# Fitting a nanobody to a helical face of Csm2

The site on the bacterial CRISPR system Cms protein Csm2 poses a mixed chemical problem. Its helices display aromatic and aliphatic side chains among lysines, arginines and glutamates, so a binder has to cover greasy surface without stranding the neighbouring charges.

Target sequence: MKMDKDSSLKLANKLSEDAKKIAQLWEGERGASKNKIRKFFSEFRRIERVYKNGGSTDESFYRILPQLKLIISKVYYDSQRSGNSLPMSIKSFFEKEIKSISVKEDFEEFMLYFEAILGFANLKN

Starting nanobody sequence: QVQLQESGGGLVQPGGSLRLSCAASGSIEVFAVMGWYRQAPGKQRELVAAITRLGSTNYADSVKGRFTISRDNAKNTVYLQMNSLKPEDTAVYYCTAFDAEDMERYWGQGTQVTVSS

Structure prediction before any mutation:
Amino acid sequence: MKMDKDSSLKLANKLSEDAKKIAQLWEGERGASKNKIRKFFSEFRRIERVYKNGGSTDESFYRILPQLKLIISKVYYDSQRSGNSLPMSIKSFFEKEIKSISVKEDFEEFMLYFEAILGFANLKN
Amino acid sequence: QVQLQESGGGLVQPGGSLRLSCAASGSIEVFAVMGWYRQAPGKQRELVAAITRLGSTNYADSVKGRFTISRDNAKNTVYLQMNSLKPEDTAVYYCTAFDAEDMERYWGQGTQVTVSS
Repeated sequence: MKMDKDSSLKLANKLSEDAKKIAQLWEGERGASKNKIRKFFSEFRRIERVYKNGGSTDESFYRILPQLKLIISKVYYDSQRSGNSLPMSIKSFFEKEIKSISVKEDFEEFMLYFEAILGFANLKN
Repeated sequence: QVQLQESGGGLVQPGGSLRLSCAASGSIEVFAVMGWYRQAPGKQRELVAAITRLGSTNYADSVKGRFTISRDNAKNTVYLQMNSLKPEDTAVYYCTAFDAEDMERYWGQGTQVTVSS
């Protein structure tokens, strides 16, 4: 399918400029540790694996969508129960991005975006 | 274990050009992001340029329009073309690669770039 110019420019900017901005914010946040963020990335990767093993179809996406939406609750719960909870900026990031995922293409783009953020960020334990 | 080997550094006059290369010991298609950091004496290491697996690029503001990052998956190599070099670009340049599978960042040993008249 031919992607229009506006959609292509928005995606390119998201994977470059936007991802770098988020990475810089995370590098500056107290509590934005590699280990804490790795736990949530691993959860997204597990869900992505199930989606891909189901053939990356609309059906396989809608089957995993409830698990994806539940991550918002997990982020909120972990933030309140730990002395080293995730910063509000990162909690808000996950909530905003997950709420924006409604079709399989949204999920696929989010995984690329999150991967790019992690690749730009030089996080510490 | 991935190894990264930089080459192409050296001494150059202001306004000159250099091309840095970073050869990986294995396929670079597995890395989510590859790029270049630099560290000048007495300063913190800073990101210079990065390129994602899908080819999206990012540059430090101080090098935009002068530096170009690229990758050649067939040669397992990432390049940094540095044009219009300034004394402020003098630093050790480090190749880096991030593997999302193990959440680990790999570094080369660095190559010196010196811009001096």

Residues are numbered sequentially along each chain, not by an antibody scheme. Every structure and every effect on binding described here comes from computation rather than experiment. Each step edits the incumbent, the best design so far, and is judged against it.

## Step 1: L54E and E104P

The predicted binding verdict on L54E with E104P is much worse. In the incumbent, CDR2 Leu54 rests against target Leu112, and CDR3 Glu104 forms a salt bridge with target Arg38. The variant cannot be placed reliably, so its contacts are unknown. A charge beside leucine, the loss of an ion pair and proline's backbone constraint are all plausible costs. The starting design stays.

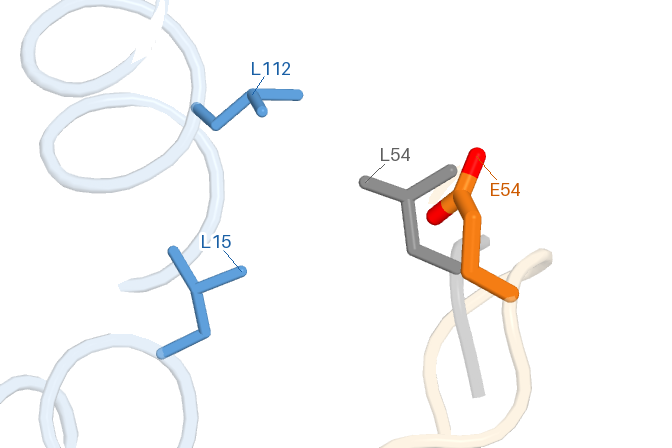
L54E, laid onto the earlier pose near target Leu15 and Leu112, with the old side chain gray, the new one orange and target residues blue. These views use one predicted model apiece and draw its polar contacts as dashes; a bond that most other predictions lack is treated as absent in the text.

## Step 2: F98L

Binding after F98L is predicted to be worse than the incumbent's. Phe98, in CDR3, covers target Leu118 and Gly119. Glycine leaves the helix backbone exposed, and a broad ring may cover that spot better than leucine can, although the variant's pose is too uncertain to confirm this. Phe98 is kept.

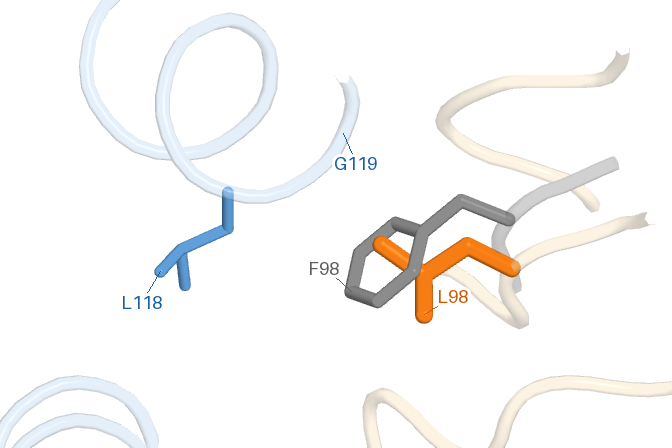
F98L beside target Leu118 and Gly119.

## Step 3: M103F

Introduced into CDR3, M103F is a predicted improvement for binding. Met103 touches target Arg38, Phe41 and Leu118, and its backbone hydrogen-bonds to Arg38. Phe103 touches the same residues and also reaches Lys34 and Ile37. The ring probably fills this hydrophobic patch more completely, using the hydrocarbon stems of lysine and arginine as walls. The edit is carried forward.

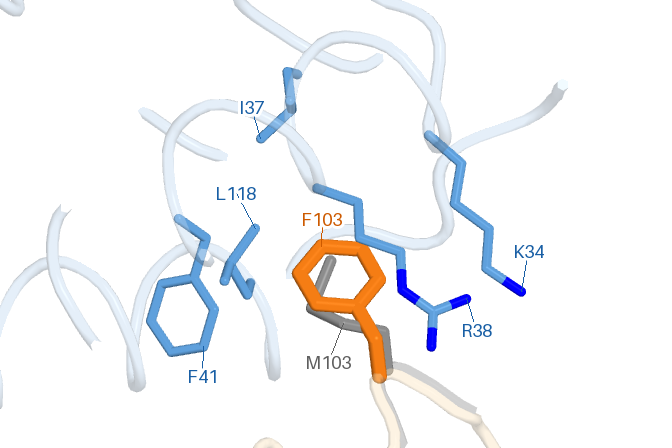
M103F among target Lys34, Ile37, Arg38, Phe41 and Leu118.

## Step 4: F103W and R105T

If F103W and R105T are introduced, the computed verdict for binding is severe impairment. The incumbent has Phe103 in its patch, while CDR3 Arg105 hydrogen-bonds to the backbone of target Gly119 and Ala121. No dependable pose emerges for the variant. Tryptophan may be too bulky or threonine too short, and this step cannot say which. Both are dropped.

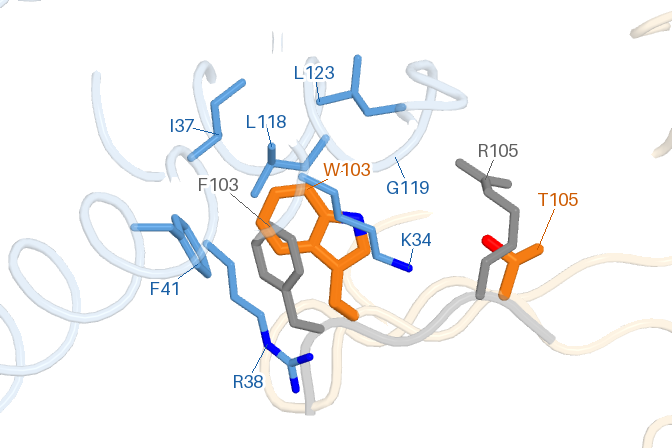
F103W and R105T with target Lys34, Ile37, Arg38, Phe41, Leu118 and Gly119.

## Step 5: N58T and R105K

With N58T and R105K made, binding is expected to improve. In CDR2, Thr58 gives up asparagine's hydrogen bond to the target Ser16 backbone but still lies against Lys20 and Phe120. Lys105 preserves arginine's backbone hydrogen bonds and adds packing against target Gly119. Elsewhere, binder Glu104 regains its salt bridge with Arg38, and binder Trp107 meets target Asn122. A closer fit at the helix end may explain the gain, but neither edit can be credited alone. Both join the incumbent.

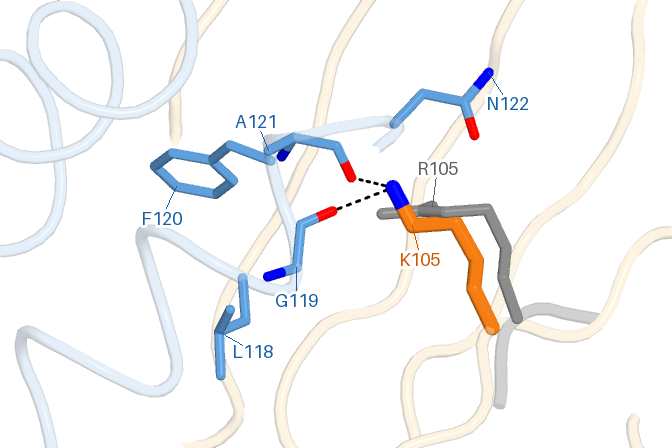
R105K beside the target stretch from Leu118 to Asn122.

## Step 6: F103L and K105Q

For F103L with K105Q, the modelled verdict is greatly worsened binding. Leu103 keeps a backbone hydrogen bond to target Arg38, but its packing shrinks to Phe41. Gln105 only grazes the target, without lysine's hydrogen bonds. The binder also loses Glu104's salt bridge to Lys34 and Trp107's contact with Asn122. Both positions seem to loosen, and the incumbent stands.

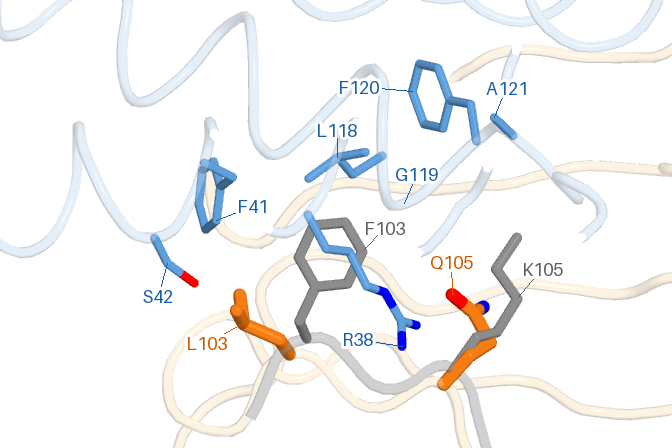
F103L and K105Q with target Arg38, Phe41, Ser42 and Leu118 to Ala121.

## Step 7: V33Y and F103E

After V33Y and F103E, predicted binding falls far below the incumbent's. CDR1 Val33 sits against target Gly119 and Phe120, where tyrosine may not fit, and glutamate at 103 would bring a charge to the patch that phenylalanine covers. These remain inferences, since the variant finds no convincing placement. Neither edit is kept.

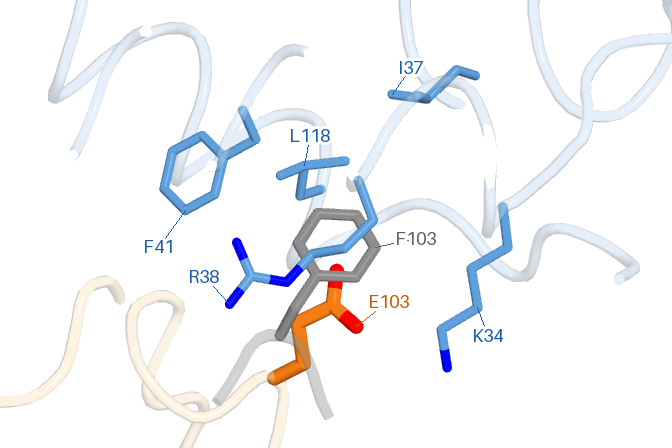
F103E with target Lys34, Ile37, Arg38, Phe41 and Leu118.

## Step 8: D102L

Introduced alone, D102L is a roughly neutral change for predicted binding. CDR3 Asp102 only brushes target Arg38. Leu102 hydrogen-bonds to it through the backbone, which needs no particular side chain. Meanwhile, binder Phe103 loses target Ile37 and binder Glu104 loses target Lys34, so gains and losses may cancel. Asp102 stays.

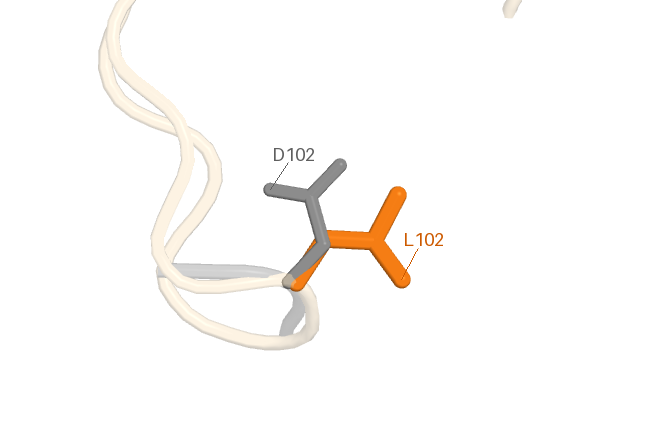
D102L, with no target residue close enough to be drawn.

## Step 9: V33D and F103L

If V33D and F103L are introduced, the prediction is a large impairment of binding. Asp33 keeps valine's contact with target Gly119 but not Phe120, and a carboxylate is costly to shield from water. Leu103 reaches target Arg38 and Phe41 but misses Lys34, Ile37 and Leu118. New hydrogen bonds from the binder to Arg45 and the Phe120 backbone apparently do not make up for the thinner packing. The pair is discarded.

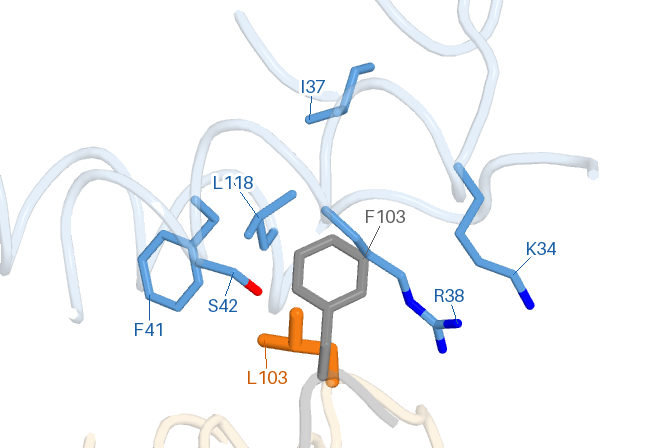
F103L among target Lys34, Ile37, Arg38, Phe41, Ser42 and Leu118.

## Step 10: A50I and E104Q

Making A50I and E104Q is expected to compromise binding badly. Glu104 pairs with target Lys34 and Arg38, whereas neutral Gln104 hardly engages either. In CDR2, Ile50 touches target Phe120 as alanine does, but binder Val33 loses that residue, and framework Tyr37 loses its hydrogen bond to the Phe120 backbone. Crowding and lost charge pairing could both contribute. The incumbent is unchanged.

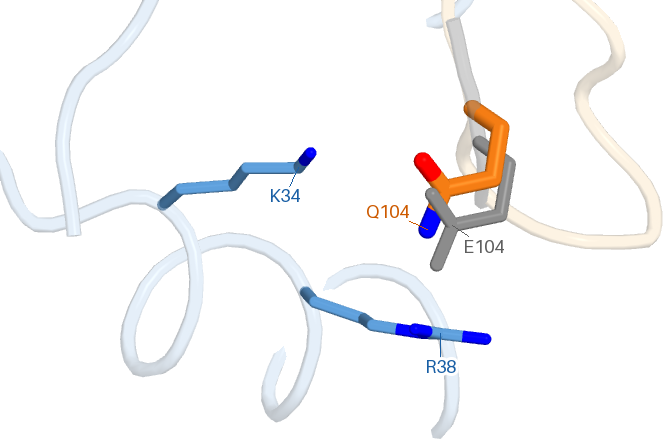
E104Q beside target Lys34 and Arg38.

## Step 11: L54I and D99S

The computed binding verdict on L54I with D99S is an improvement. Ile54 retains leucine's contact with target Leu112 and adds Leu15, suggesting that its branching suits this aliphatic pair. CDR3 position 99 has no steady target contact as either aspartate or serine, though it could influence the loop's shape, so the credit cannot be assigned. The gain comes despite binder Glu101 losing its salt bridge to target Arg45. Both edits are carried forward.

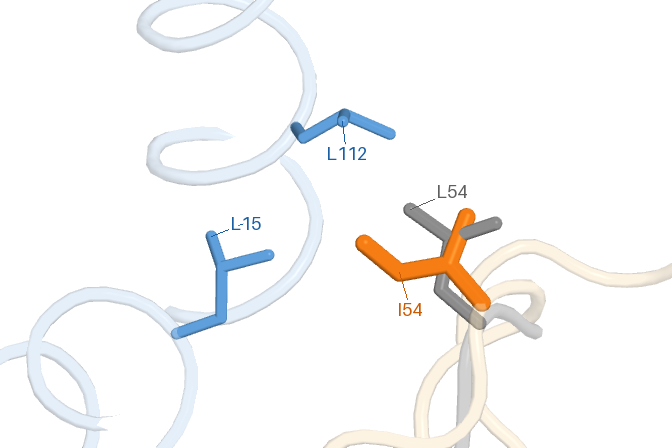
L54I beside target Leu15 and Leu112.

## Step 12: I54F and T58D

Binding after I54F and T58D is modelled as worse than the incumbent's. Phe54 holds target Leu112 but lets go of Leu15. Asp58 keeps threonine's packing and adds a salt bridge to target Lys20. Around target Phe120, however, binder Val33, Tyr37 and Thr52 lose contacts while Leu47 gains one. The new ion pair seems insufficient to offset the disturbed fit, and neither edit is retained.

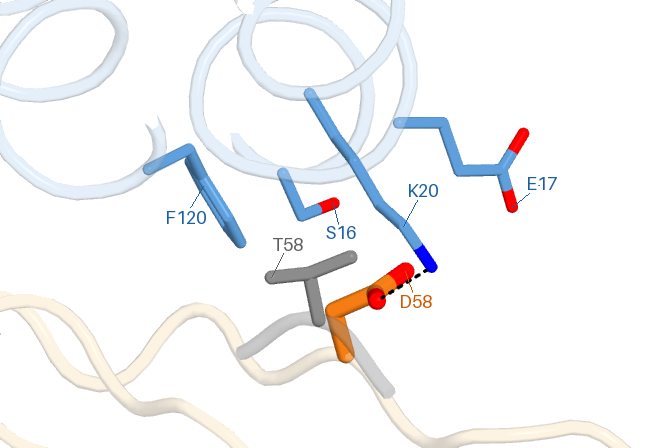
T58D with target Ser16, Glu17, Lys20 and Phe120.

## Step 13: S56N and F98Y

Introduced together, S56N and F98Y are a major predicted setback for binding. CDR2 Asn56 still meets target Leu15, and Tyr98 still covers Leu118 and Gly119, so the local contacts do not explain it. Elsewhere the binder gains contacts with target Arg45 and Ser42, but its Ile54 loses Leu112, Ala100 loses Glu115 and Phe103 loses Lys34. The larger side chains may shift the binder's seating. The incumbent remains.

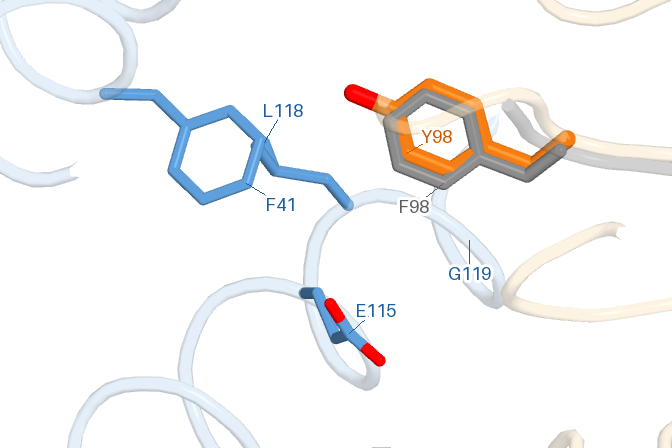
F98Y with target Phe41, Glu115, Leu118 and Gly119.

## Step 14: A50M and F98S

If A50M and F98S are introduced, the modelled verdict is sharply impaired binding. Ser98 hydrogen-bonds to the target Gly119 backbone but gives up phenylalanine's contact with Leu118. Met50 stays on target Phe120, yet binder Tyr37 again loses its hydrogen bond there, as in the variant with Ile50. Too little bulk at 98 and too much at 50 is a reasonable reading. Both are set aside.

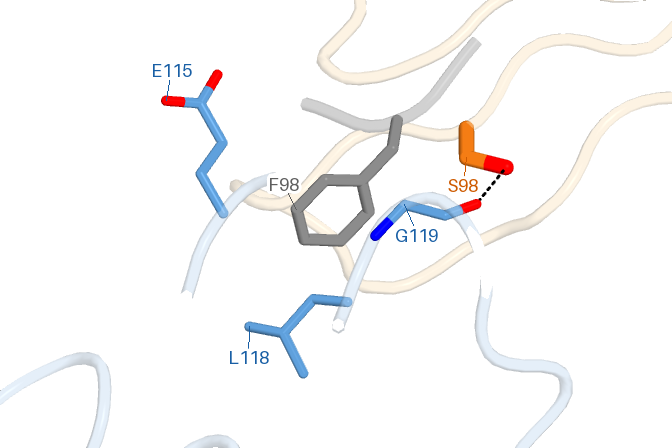
F98S with target Glu115, Leu118 and Gly119.

## Step 15: Y59G and F98M

With Y59G and F98M made, binding is expected to be heavily compromised. CDR2 Gly59 preserves tyrosine's backbone hydrogen bond to target Lys20, and Met98 still touches Leu118 and Gly119. The differences lie elsewhere: binder Ala100 leaves target Phe41 and Glu115, and binder Arg53 approaches the like charge of target Arg45. Glycine's flexibility or the missing ring at 98 may let the loops slip. Neither edit is adopted.

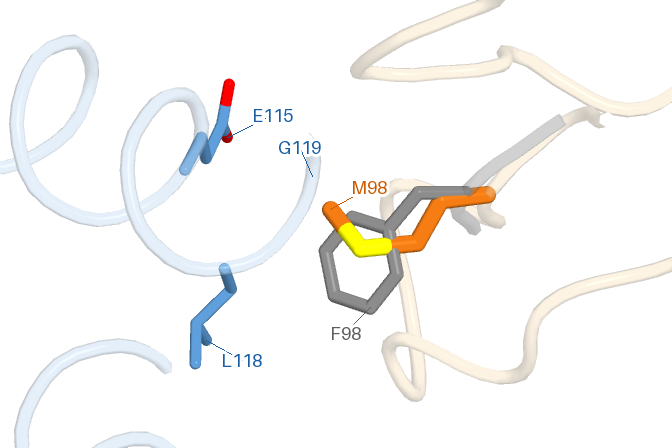
F98M with target Glu115, Leu118 and Gly119.

## Step 16: T52N and F98Y

For T52N with F98Y, the predicted verdict is far worse binding. CDR2 Thr52 lies against target Ala116 and Phe120, a nonpolar spot that may suit asparagine poorly. Tyrosine adds a hydroxyl to the ring covering target Leu118 and Gly119. Without a trustworthy pose for the variant, either edit could be responsible. The incumbent stays.

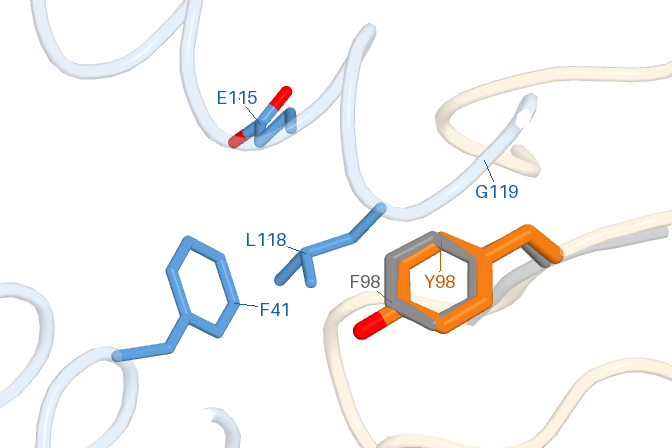
F98Y near target Phe41, Glu115, Leu118 and Gly119.

## The resulting design

The best design overall carries L54I, N58T, D99S, M103F and R105K. Its predicted binding is far better than that of the starting nanobody, and its interface is modelled with confidence.

Final sequence: QVQLQESGGGLVQPGGSLRLSCAASGSIEVFAVMGWYRQAPGKQRELVAAITRIGSTTYADSVKGRFTISRDNAKNTVYLQMNSLKPEDTAVYYCTAFSAEDFEKYWGQGTQVTVSS

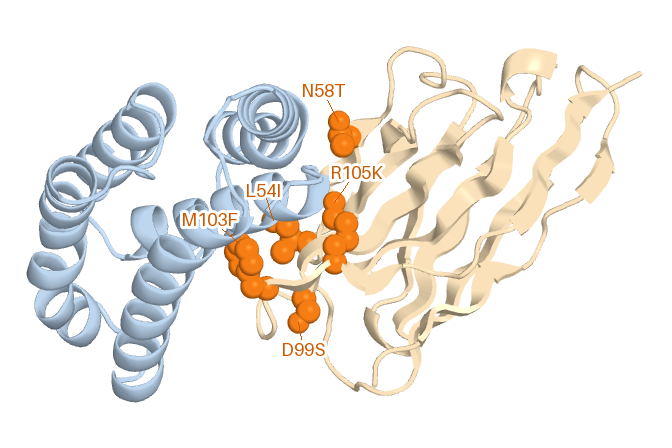
The final complex, with Csm2 pale blue, the nanobody pale orange and the side chains that differ from the start as orange spheres.

## What Csm2 wants from a binder

The predictions favor two phenylalanines in CDR3, each supported by a single-edit comparison. Phe103 fills the target patch around Ile37, Phe41 and Leu118, while Phe98 covers Leu118 and Gly119. Every variant replacing either ring fares worse, even with another aromatic. Beside them, the favored design pairs an acid at 104 with target Lys34 and Arg38, and uses lysine at 105 to donate hydrogen bonds to the target backbone. Binder position 102 tolerates either aspartate or leucine.

Around target Phe120, the predictions favor compact binder residues: Val33, Ala50, Thr52 and Thr58, with Tyr37 bonding to the backbone. A branched aliphatic side chain, isoleucine, at 54 spans target Leu15 and Leu112. These preferences, like those at 104 and 105, come from paired edits and are less certain.

The changes to avoid appear to be extra bulk around target Phe120, charges on the nonpolar patches and removal of the binder's acid at 104. A new hydrogen bond or salt bridge does not by itself signal better predicted binding, particularly when the surrounding packing is lost.